Substitutions in a minibinder against a DUF35 protein

The starting design was a 67-residue minibinder, modelled against a DUF35 domain-containing protein from Halobacteriales. It rested on the target mainly through its third helix and the loop forming its tail.

Target sequence: MSVMPTNKPIPTPTTEYEHQYWQRVANGDVCIAHCQACDHVYHPPRRYCPDCYSDEWEFESIAGTGTVYGYTSIHRPTQRFASDAPLVSAIITLDEGPRLMGRVACDSEAIAVGRRVRLDTSRLSSDNVRLTFKLLPK

Starting design: QYEMTEEQFQELVQAAIDQGLSPEEAEQIAKKYVKKFEEKGGMPDEDDFYLLREMVRLAAPGHDFHL

Predicted complex (target, then binder):
Amino acid sequence: MSVMPTNKPIPTPTTEYEHQYWQRVANGDVCIAHCQACDHVYHPPRRYCPDCYSDEWEFESIAGTGTVYGYTSIHRPTQRFASDAPLVSAIITLDEGPRLMGRVACDSEAIAVGRRVRLDTSRLSSDNVRLTFKLLPK
Amino acid sequence: QYEMTEEQFQELVQAAIDQGLSPEEAEQIAKKYVKKFEEKGGMPDEDDFYLLREMVRLAAPGHDFHL
């Protein structure tokens, strides 16, 4: 029924900084906001730090490692483009603290809450800003 | 200290309706995932609301979201 668009971004919160965020992602640089006043890191980017309300923040590149917070399996869309392994949509808690949504390229039986993942930037481009993670070994 | 507004809750319900659920089914799915977040240690920060909305959208076709 619902067909996930293949090259459209996974929805993120709309903010005044959305364009800058996606431009960076398209260049392989996934960022979180780093408050320069109190050092809090947060996502999504927005004008005021949620901890100290400072508007002095900058984009900071993530390391790309994190932990599965939660997940669901998205079975192959009926009769359309099953060229990839099953996709597992997940919420990832980044090692830096913030959470974001992406997909994990794995068999659905391999994923579990608490598994470690690493961002794979090799496919990011202006035509593909979907965040994909790989499972790390136990 | 996150408190979900009625407007935010209706956004969750609408996300499920957009996936083809009846309003009653959509409300039940939205309530289910709000409860799952509460049980996992409380609601995430207000900033995580969009993640909850996407969880509801992904779960509406009958998938489970494991937390």
């Amino acid at each position: 029924m619902s067909v996930m668009p293949t090259n459209k971004p996974i929805p993120t919160p709309t903010t005044e900084y959305e364009h800058q965020y996606w431009q960076r992602v398209a260049n392989g640089d996934v960022c979180i906001a780093h408050c320069q006043a109190c050092d809090h890191v947060y996502h999504p980017p927005r004008r005021y730090c949620p901890d100290c309300y400072s508007d002095e923040w900058e984009f900071e590149s993530i390391a790309g490692t994190g932990t599965v917070y939660g997940y669901t399996s998205i079975h192959r869309p009926t009769q359309r483009f099953a060229s990839d392994a099953p996709l597992v949509s997940a919420i990832i808690t980044l090692d830096e603290g913030p959470r974001l949504m992406g997909r994990v390229a794995c068999d659905s039986e391999a994923i579990a809450v608490g598994r470690r993942v690493r961002l794979d930037t090799s496919r990011l481009s202006s035509d593909n800003v979907r965040l994909t993670f790989k499972l790390l070994p136990k | 200290q996150y408190e979900m507004t009625e407007e935010q809750f209706q956004e969750l319900v609408q996300a499920a309706i957009d996936q083809g659920l009846s309003p009653e089914e959509a409300e039940q799915i939205a309530k289910k995932y709000v409860k799952k977040f509460e049980e996992k240690g409380g609601m995430p920060d207000e900033d995580d609301f969009y993640l909850l909305r996407e969880m509801v959208r992904l779960a509406a076709p009958g998938h489970d979201f494991h937390l």

Along that helix, Asp47 and Asp48 formed salt bridges with target Arg46 and Arg99, while Leu51, Met55 and Leu58 covered a hydrophobic patch around target Ile91 and Met101. The tail followed the target strand from Tyr69 to Ile74. Nothing was measured in a laboratory: all structures were predicted, and each effect was judged by the prediction model's score for the interface.

The first variant made the substitution D64E in the binder's tail, where Asp64 had a backbone hydrogen bond to target Thr72. The score was essentially unchanged, so the start remained the working design. Glu64 only grazed target Tyr71, Thr72 and Ser73, suggesting that the bond mattered little here.

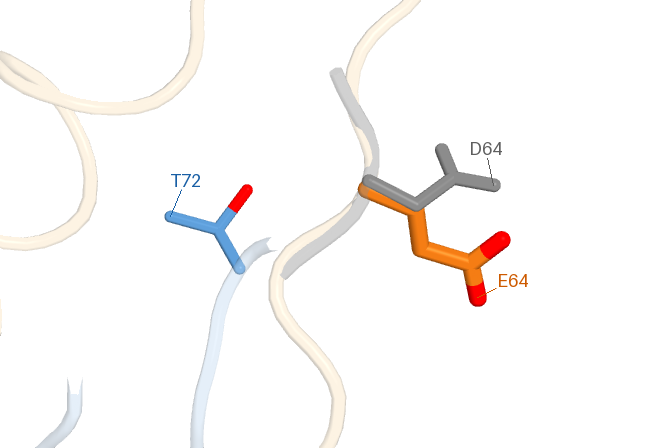
D64E is shown beside target Thr72, with the old side chain gray, the new one orange and the target blue. Only one of the repeated predictions is pictured each time, with dashes for its possible hydrogen bonds; the text goes by what most predictions agree on, which may be fewer bonds.

L51V shortened a helix residue that lay against target Ile91, Arg99 and Met101. By the model, binding was about as likely as before, and the variant was set aside. Valine still reached Ile91 and Arg99, so this position's contact with Met101 appeared dispensable.

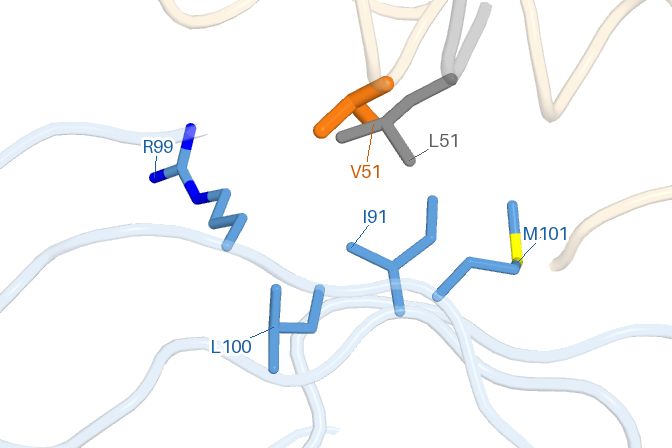
L51V is shown with target Ile91, Arg99, Leu100 and Met101.

The next variant combined L51V with D47S, replacing both the leucine on the hydrophobic patch and the aspartate paired with target Arg46. It was far superior by the score and became the working design. Ser47 settled against target His43 with a backbone-to-backbone hydrogen bond, Val51 touched target Ile91, Arg99 and Leu100, and binder His63 gained a backbone hydrogen bond to target Thr72. Since L51V alone had been neutral, the gain probably came from D47S or from the pairing. A small serine may have let the two backbones approach more closely.

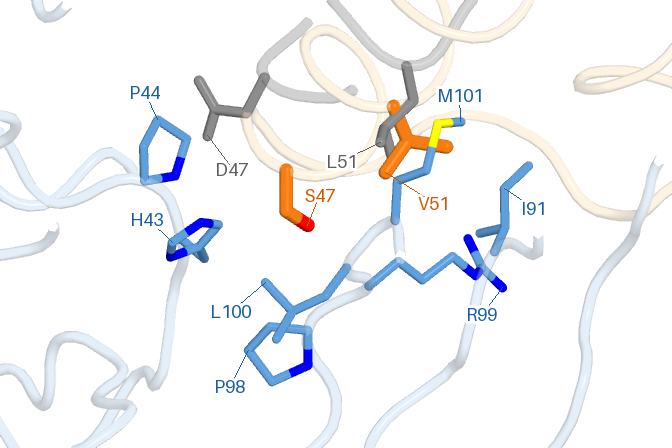
D47S and L51V appear among target His43, Pro44, Ile91, Arg99 and Met101.

K40M and H66W were made together. Lys40 had leaned on target Tyr69 and hydrogen-bonded to its backbone, while His66 lay against target Tyr71, their backbones also bonded. The model rated this variant far less likely to bind and could not place it reliably. Methionine lacks lysine's hydrogen-bonding amine, and tryptophan may have crowded the strand, but the two effects could not be separated.

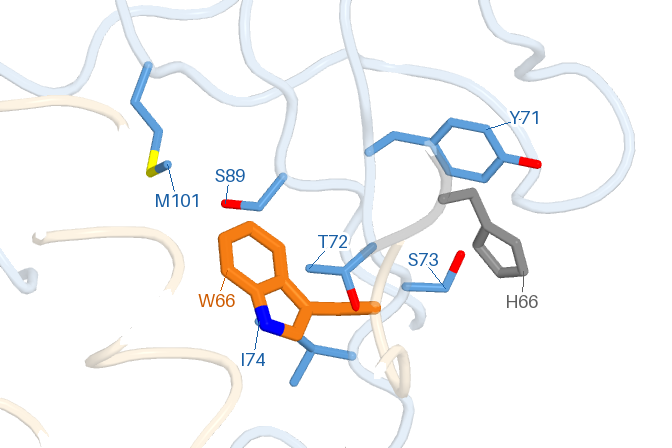
H66W is overlaid on the earlier design's pose, near target Tyr71, Thr72, Ser73 and Ile74.

E54R and L67M changed a glutamate resting on target Met101 and the terminal leucine beside target Tyr69. The result was far inferior by the score, with no dependable binding arrangement. A charge reversal on a helix facing target arginines was one plausible cause, and a more flexible side chain against Tyr69 was another.

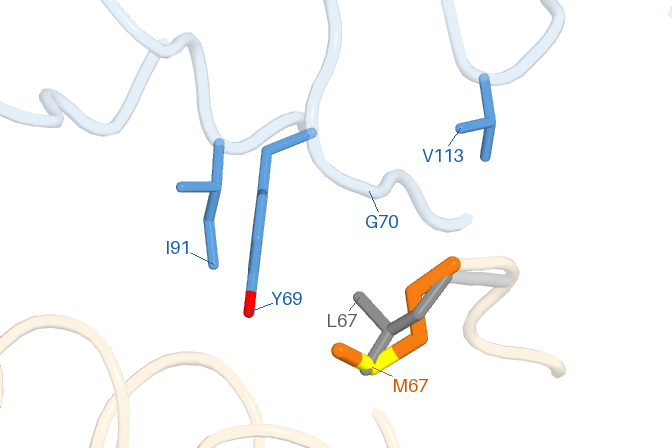
L67M is drawn with target Tyr69, Gly70, Ile91 and Val113.

Y50M replaced the binder tyrosine that sat against target Pro44. Binding became far less likely, by the model, and the binder's placement was uncertain. Aromatic rings often stack well on proline, and a flexible methionine probably could not supply the same flat surface.

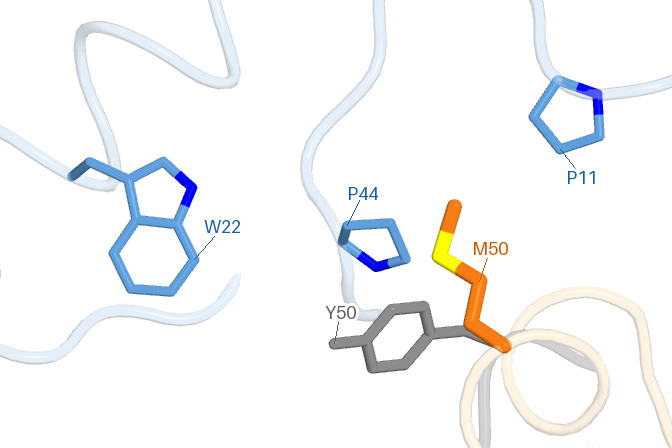
Y50M is shown near target Pro11, Trp22 and Pro44.

D64E was then tried on the working design carrying Ser47 and Val51, where Asp64 still had its backbone hydrogen bond to target Thr72. The two scored about level, and Asp64 was retained. This time glutamate kept the bond, so the position seemed to accept an acidic side chain of either length.

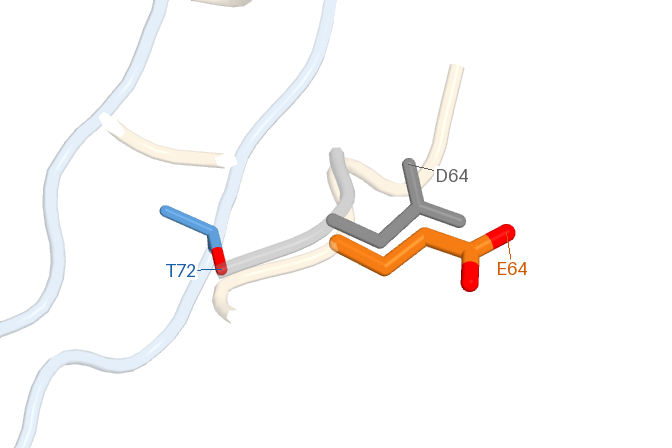
D64E appears next to target Thr72.

Y50G removed the whole side chain that met target Pro44. The variant was inferior by the score. Gly50 made no consistent contact, and the tail shifted: His63 left target Thr72 and Ile74, while Gly62 and Asp64 gained backbone hydrogen bonds to target His75 and Ser73, respectively. These apparently did not make up for the missing ring. The contacts did not explain why glycine cost less than methionine.

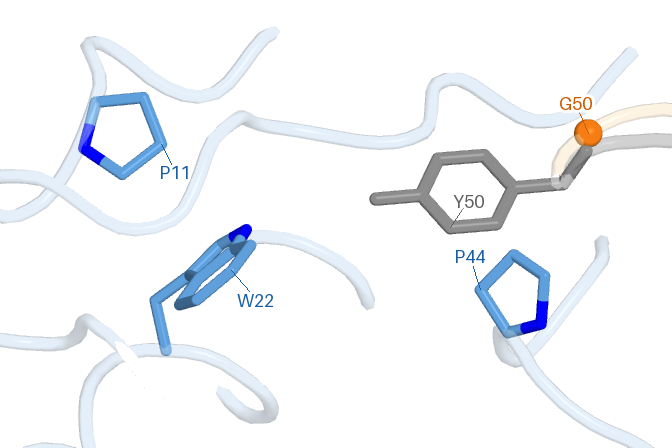
Y50G is drawn with target Pro11, Trp22 and Pro44.

E46L and F65A came as a pair. Glu46 had formed a salt bridge with target Arg46, and Phe65 had nestled among target Tyr71, Thr72, Ile91 and Met101. By the score this variant was far inferior, and no convincing complex emerged. It gave up both a charge pair and a large hydrophobic contact, and either loss might have been enough.

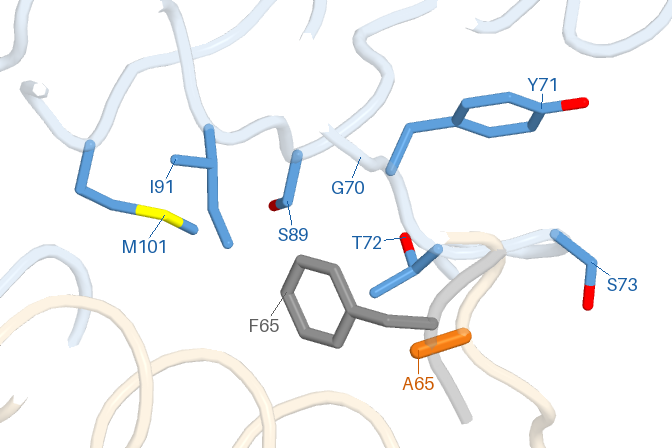
F65A is shown among target Tyr71, Thr72, Ile91 and Met101.

D64T put threonine in place of the aspartate with the backbone hydrogen bond to target Thr72. The model judged it less likely to bind. Thr64 preserved that bond, but its neighbor His63 lost both its hydrogen bond and its packing with Thr72. Because glutamate had been tolerated, the loss of charge or threonine's branching near the backbone may have disturbed the tail.

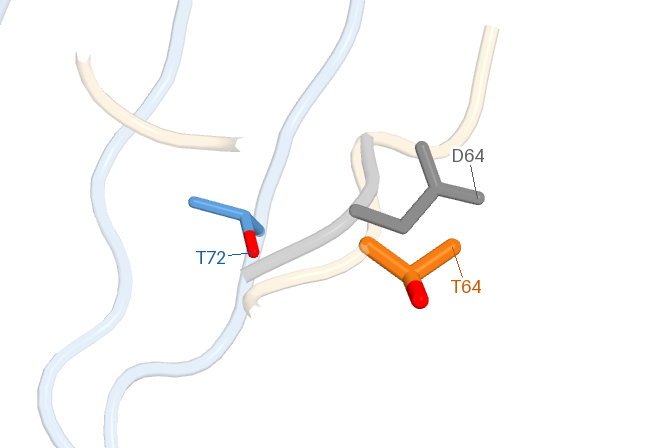
D64T is drawn beside target Thr72.

F37I altered the binder's second helix, where Phe37 touched target Tyr69. This variant was superior by the score and became the working design, adding Ile37 to Ser47 and Val51. Isoleucine touched the same tyrosine, so the contacts alone did not account for the gain. A more compact hydrophobic side chain may simply have fitted better.

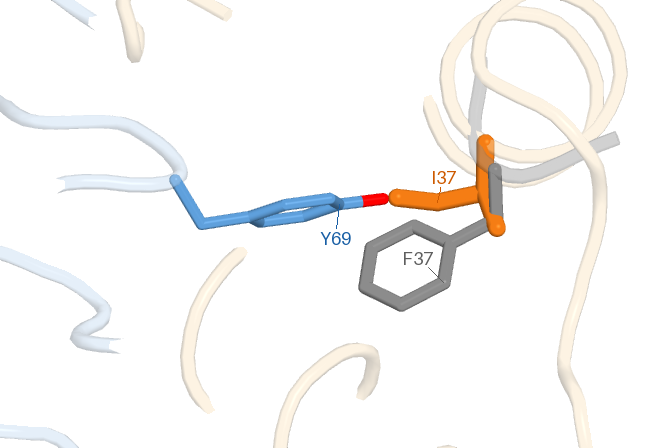
F37I is shown against target Tyr69.

K40L exchanged the loop lysine that also lay along target Tyr69. By the model, the variant was far less likely to bind, and its position on the target was unresolved. Hydrophobic character alone seemed insufficient here. Lysine's charged tip may have mattered, a reading that also fitted the earlier variant containing K40M.

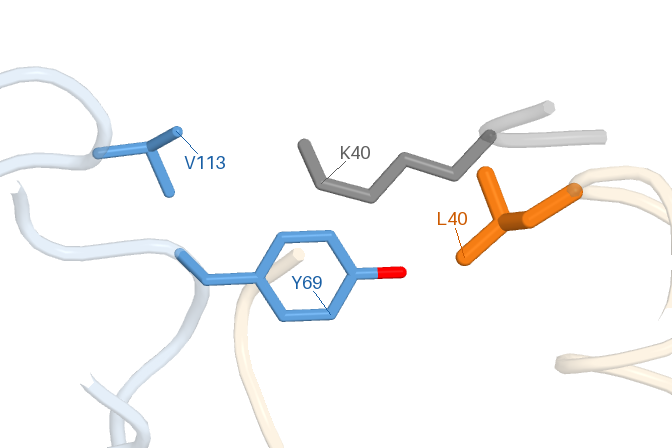
K40L appears with target Tyr69 and Val113.

D64S and F65I changed adjacent tail residues, the first hydrogen-bonded to target Thr72 and the second surrounded by target Tyr71, Thr72, Ile91 and Met101. The pair proved far inferior by the score, leaving no trustworthy contacts to examine. Isoleucine may have filled the ring's space poorly, but serine also removed the charge at position 64, as threonine had, so neither could be blamed alone.

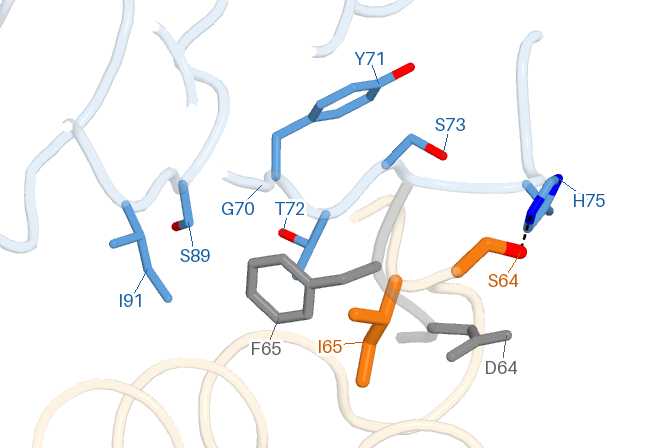
D64S and F65I are shown with target Tyr71, Thr72, Ser73 and Ile91.

I37K and L58S replaced an isoleucine against target Tyr69 and a leucine against target Met101. The model found binding far less likely and settled on no clear arrangement. Both substitutions put polar groups where hydrophobic ones had met the target. Burying such groups is usually costly, which could have applied at either site.

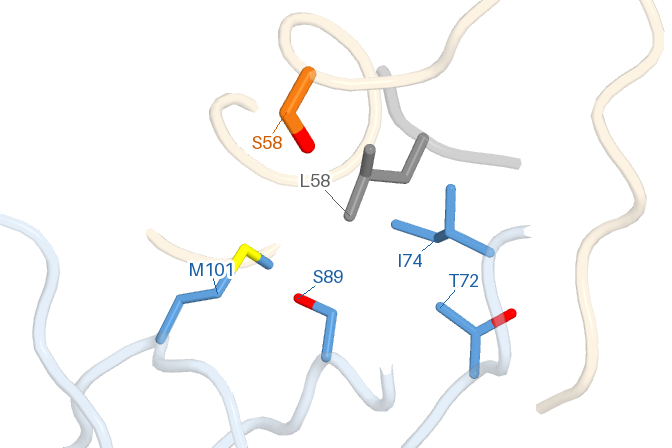
L58S is overlaid on the earlier design's pose, near target Thr72, Ile74, Ser89 and Met101.

Y50V put a short, branched side chain in place of the ring on target Pro44. It was far inferior by the score. Val50 only brushed the proline, binder Asp45 lost its hydrogen bond to target His40, and the tail traded its hydrogen bonds with target Thr72 for contacts with Ser73. Together with methionine and glycine, valine suggested that Tyr50 helped set the position of the whole binder.

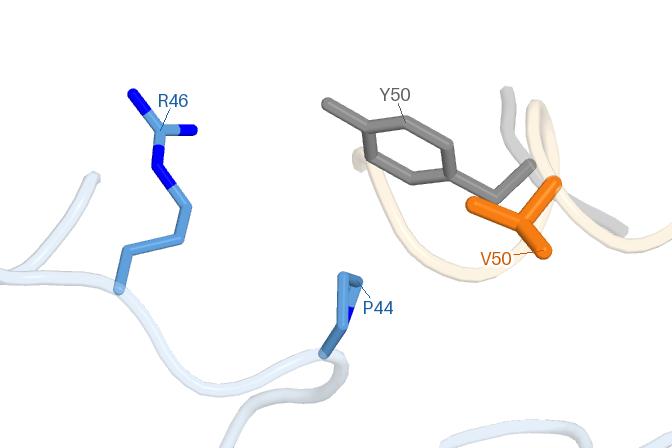
Y50V is drawn near target Pro44 and Arg46.

H63A trimmed a tail histidine that touched target Thr72 and Ile74 and had a backbone hydrogen bond to the former. Binding was less likely, by the model. Alanine scarcely reached either residue, and although binder Asp64 gained a backbone bond with target Ser73, Asp45 and Glu54 lost their respective contacts with target His40 and Met101. The histidine ring probably helped seat the tail.

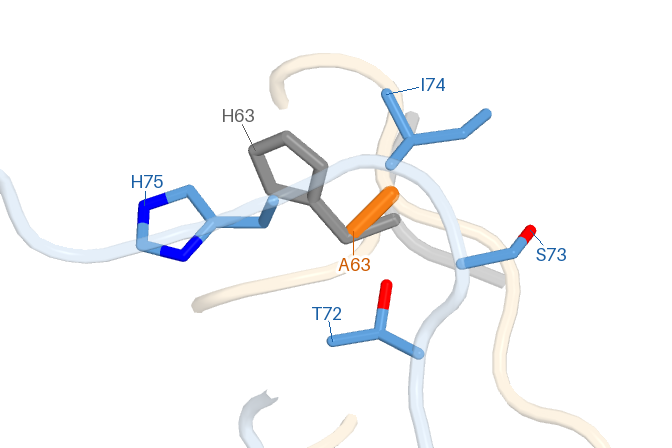
H63A is shown along target Thr72, Ser73, Ile74 and His75.

D45Y changed the loop residue just before the third helix, where Asp45 hydrogen-bonded to target His40. The variant was far superior by the score and became the working design. Tyr45 lay against target Tyr42, Gly97 and Pro98. Nearby, binder Lys40 and Gly42 gained backbone hydrogen bonds to target Tyr69 and Arg99, respectively, and Glu46 came to rest on target Pro44. The broad ring likely offered more than the single polar contact had, and may have drawn the loop closer.

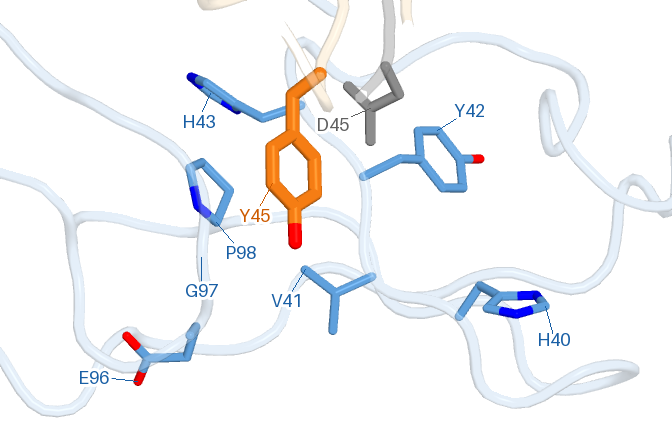
D45Y appears among target His40, Tyr42, Gly97 and Pro98.

That variant was the best overall. It carried F37I, D45Y, D47S and L51V, had a confidently predicted interface, and was far more likely to bind than the start, by the model.

Final design: QYEMTEEQFQELVQAAIDQGLSPEEAEQIAKKYVKKIEEKGGMPYESDFYVLREMVRLAAPGHDFHL

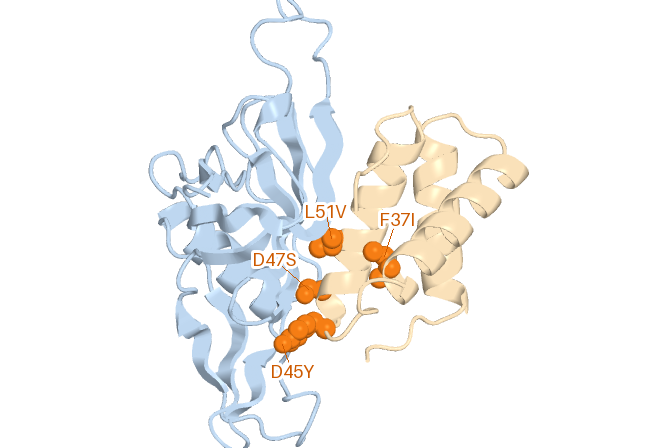
The final complex is shown with the target pale blue, the binder pale orange and the side chains that differ from the start as orange spheres.

Against this target, the predictions favored tyrosines at binder positions 45 and 50, the first covering target Tyr42, Gly97 and Pro98. The second met target Pro44 in earlier designs, and although it was not among the final design's main contacts, every replacement tried was inferior. Between them, a small serine at 47, tested only alongside Val51, allowed backbone pairing with target His43, while acidic Glu46 and Asp48 faced target Arg46 and Arg99. Beside target Tyr69, the preferred residues were isoleucine at 37 and lysine at 40.

The predictions also favored hydrophobic cover for target Ile91, supplied by Val51, Met55 and Phe65, and a tail hydrogen-bonded along target Tyr71 and Thr72, with histidine at 63 and an acidic residue at 64. The substitutions to avoid were non-aromatic residues at 50, leucine at 40, alanine at 63 and threonine at 64. Keeping binder Glu46, Glu54, Leu58, Phe65, His66 and Leu67 also looked prudent, though each was changed only as part of a pair, so its own contribution remained uncertain.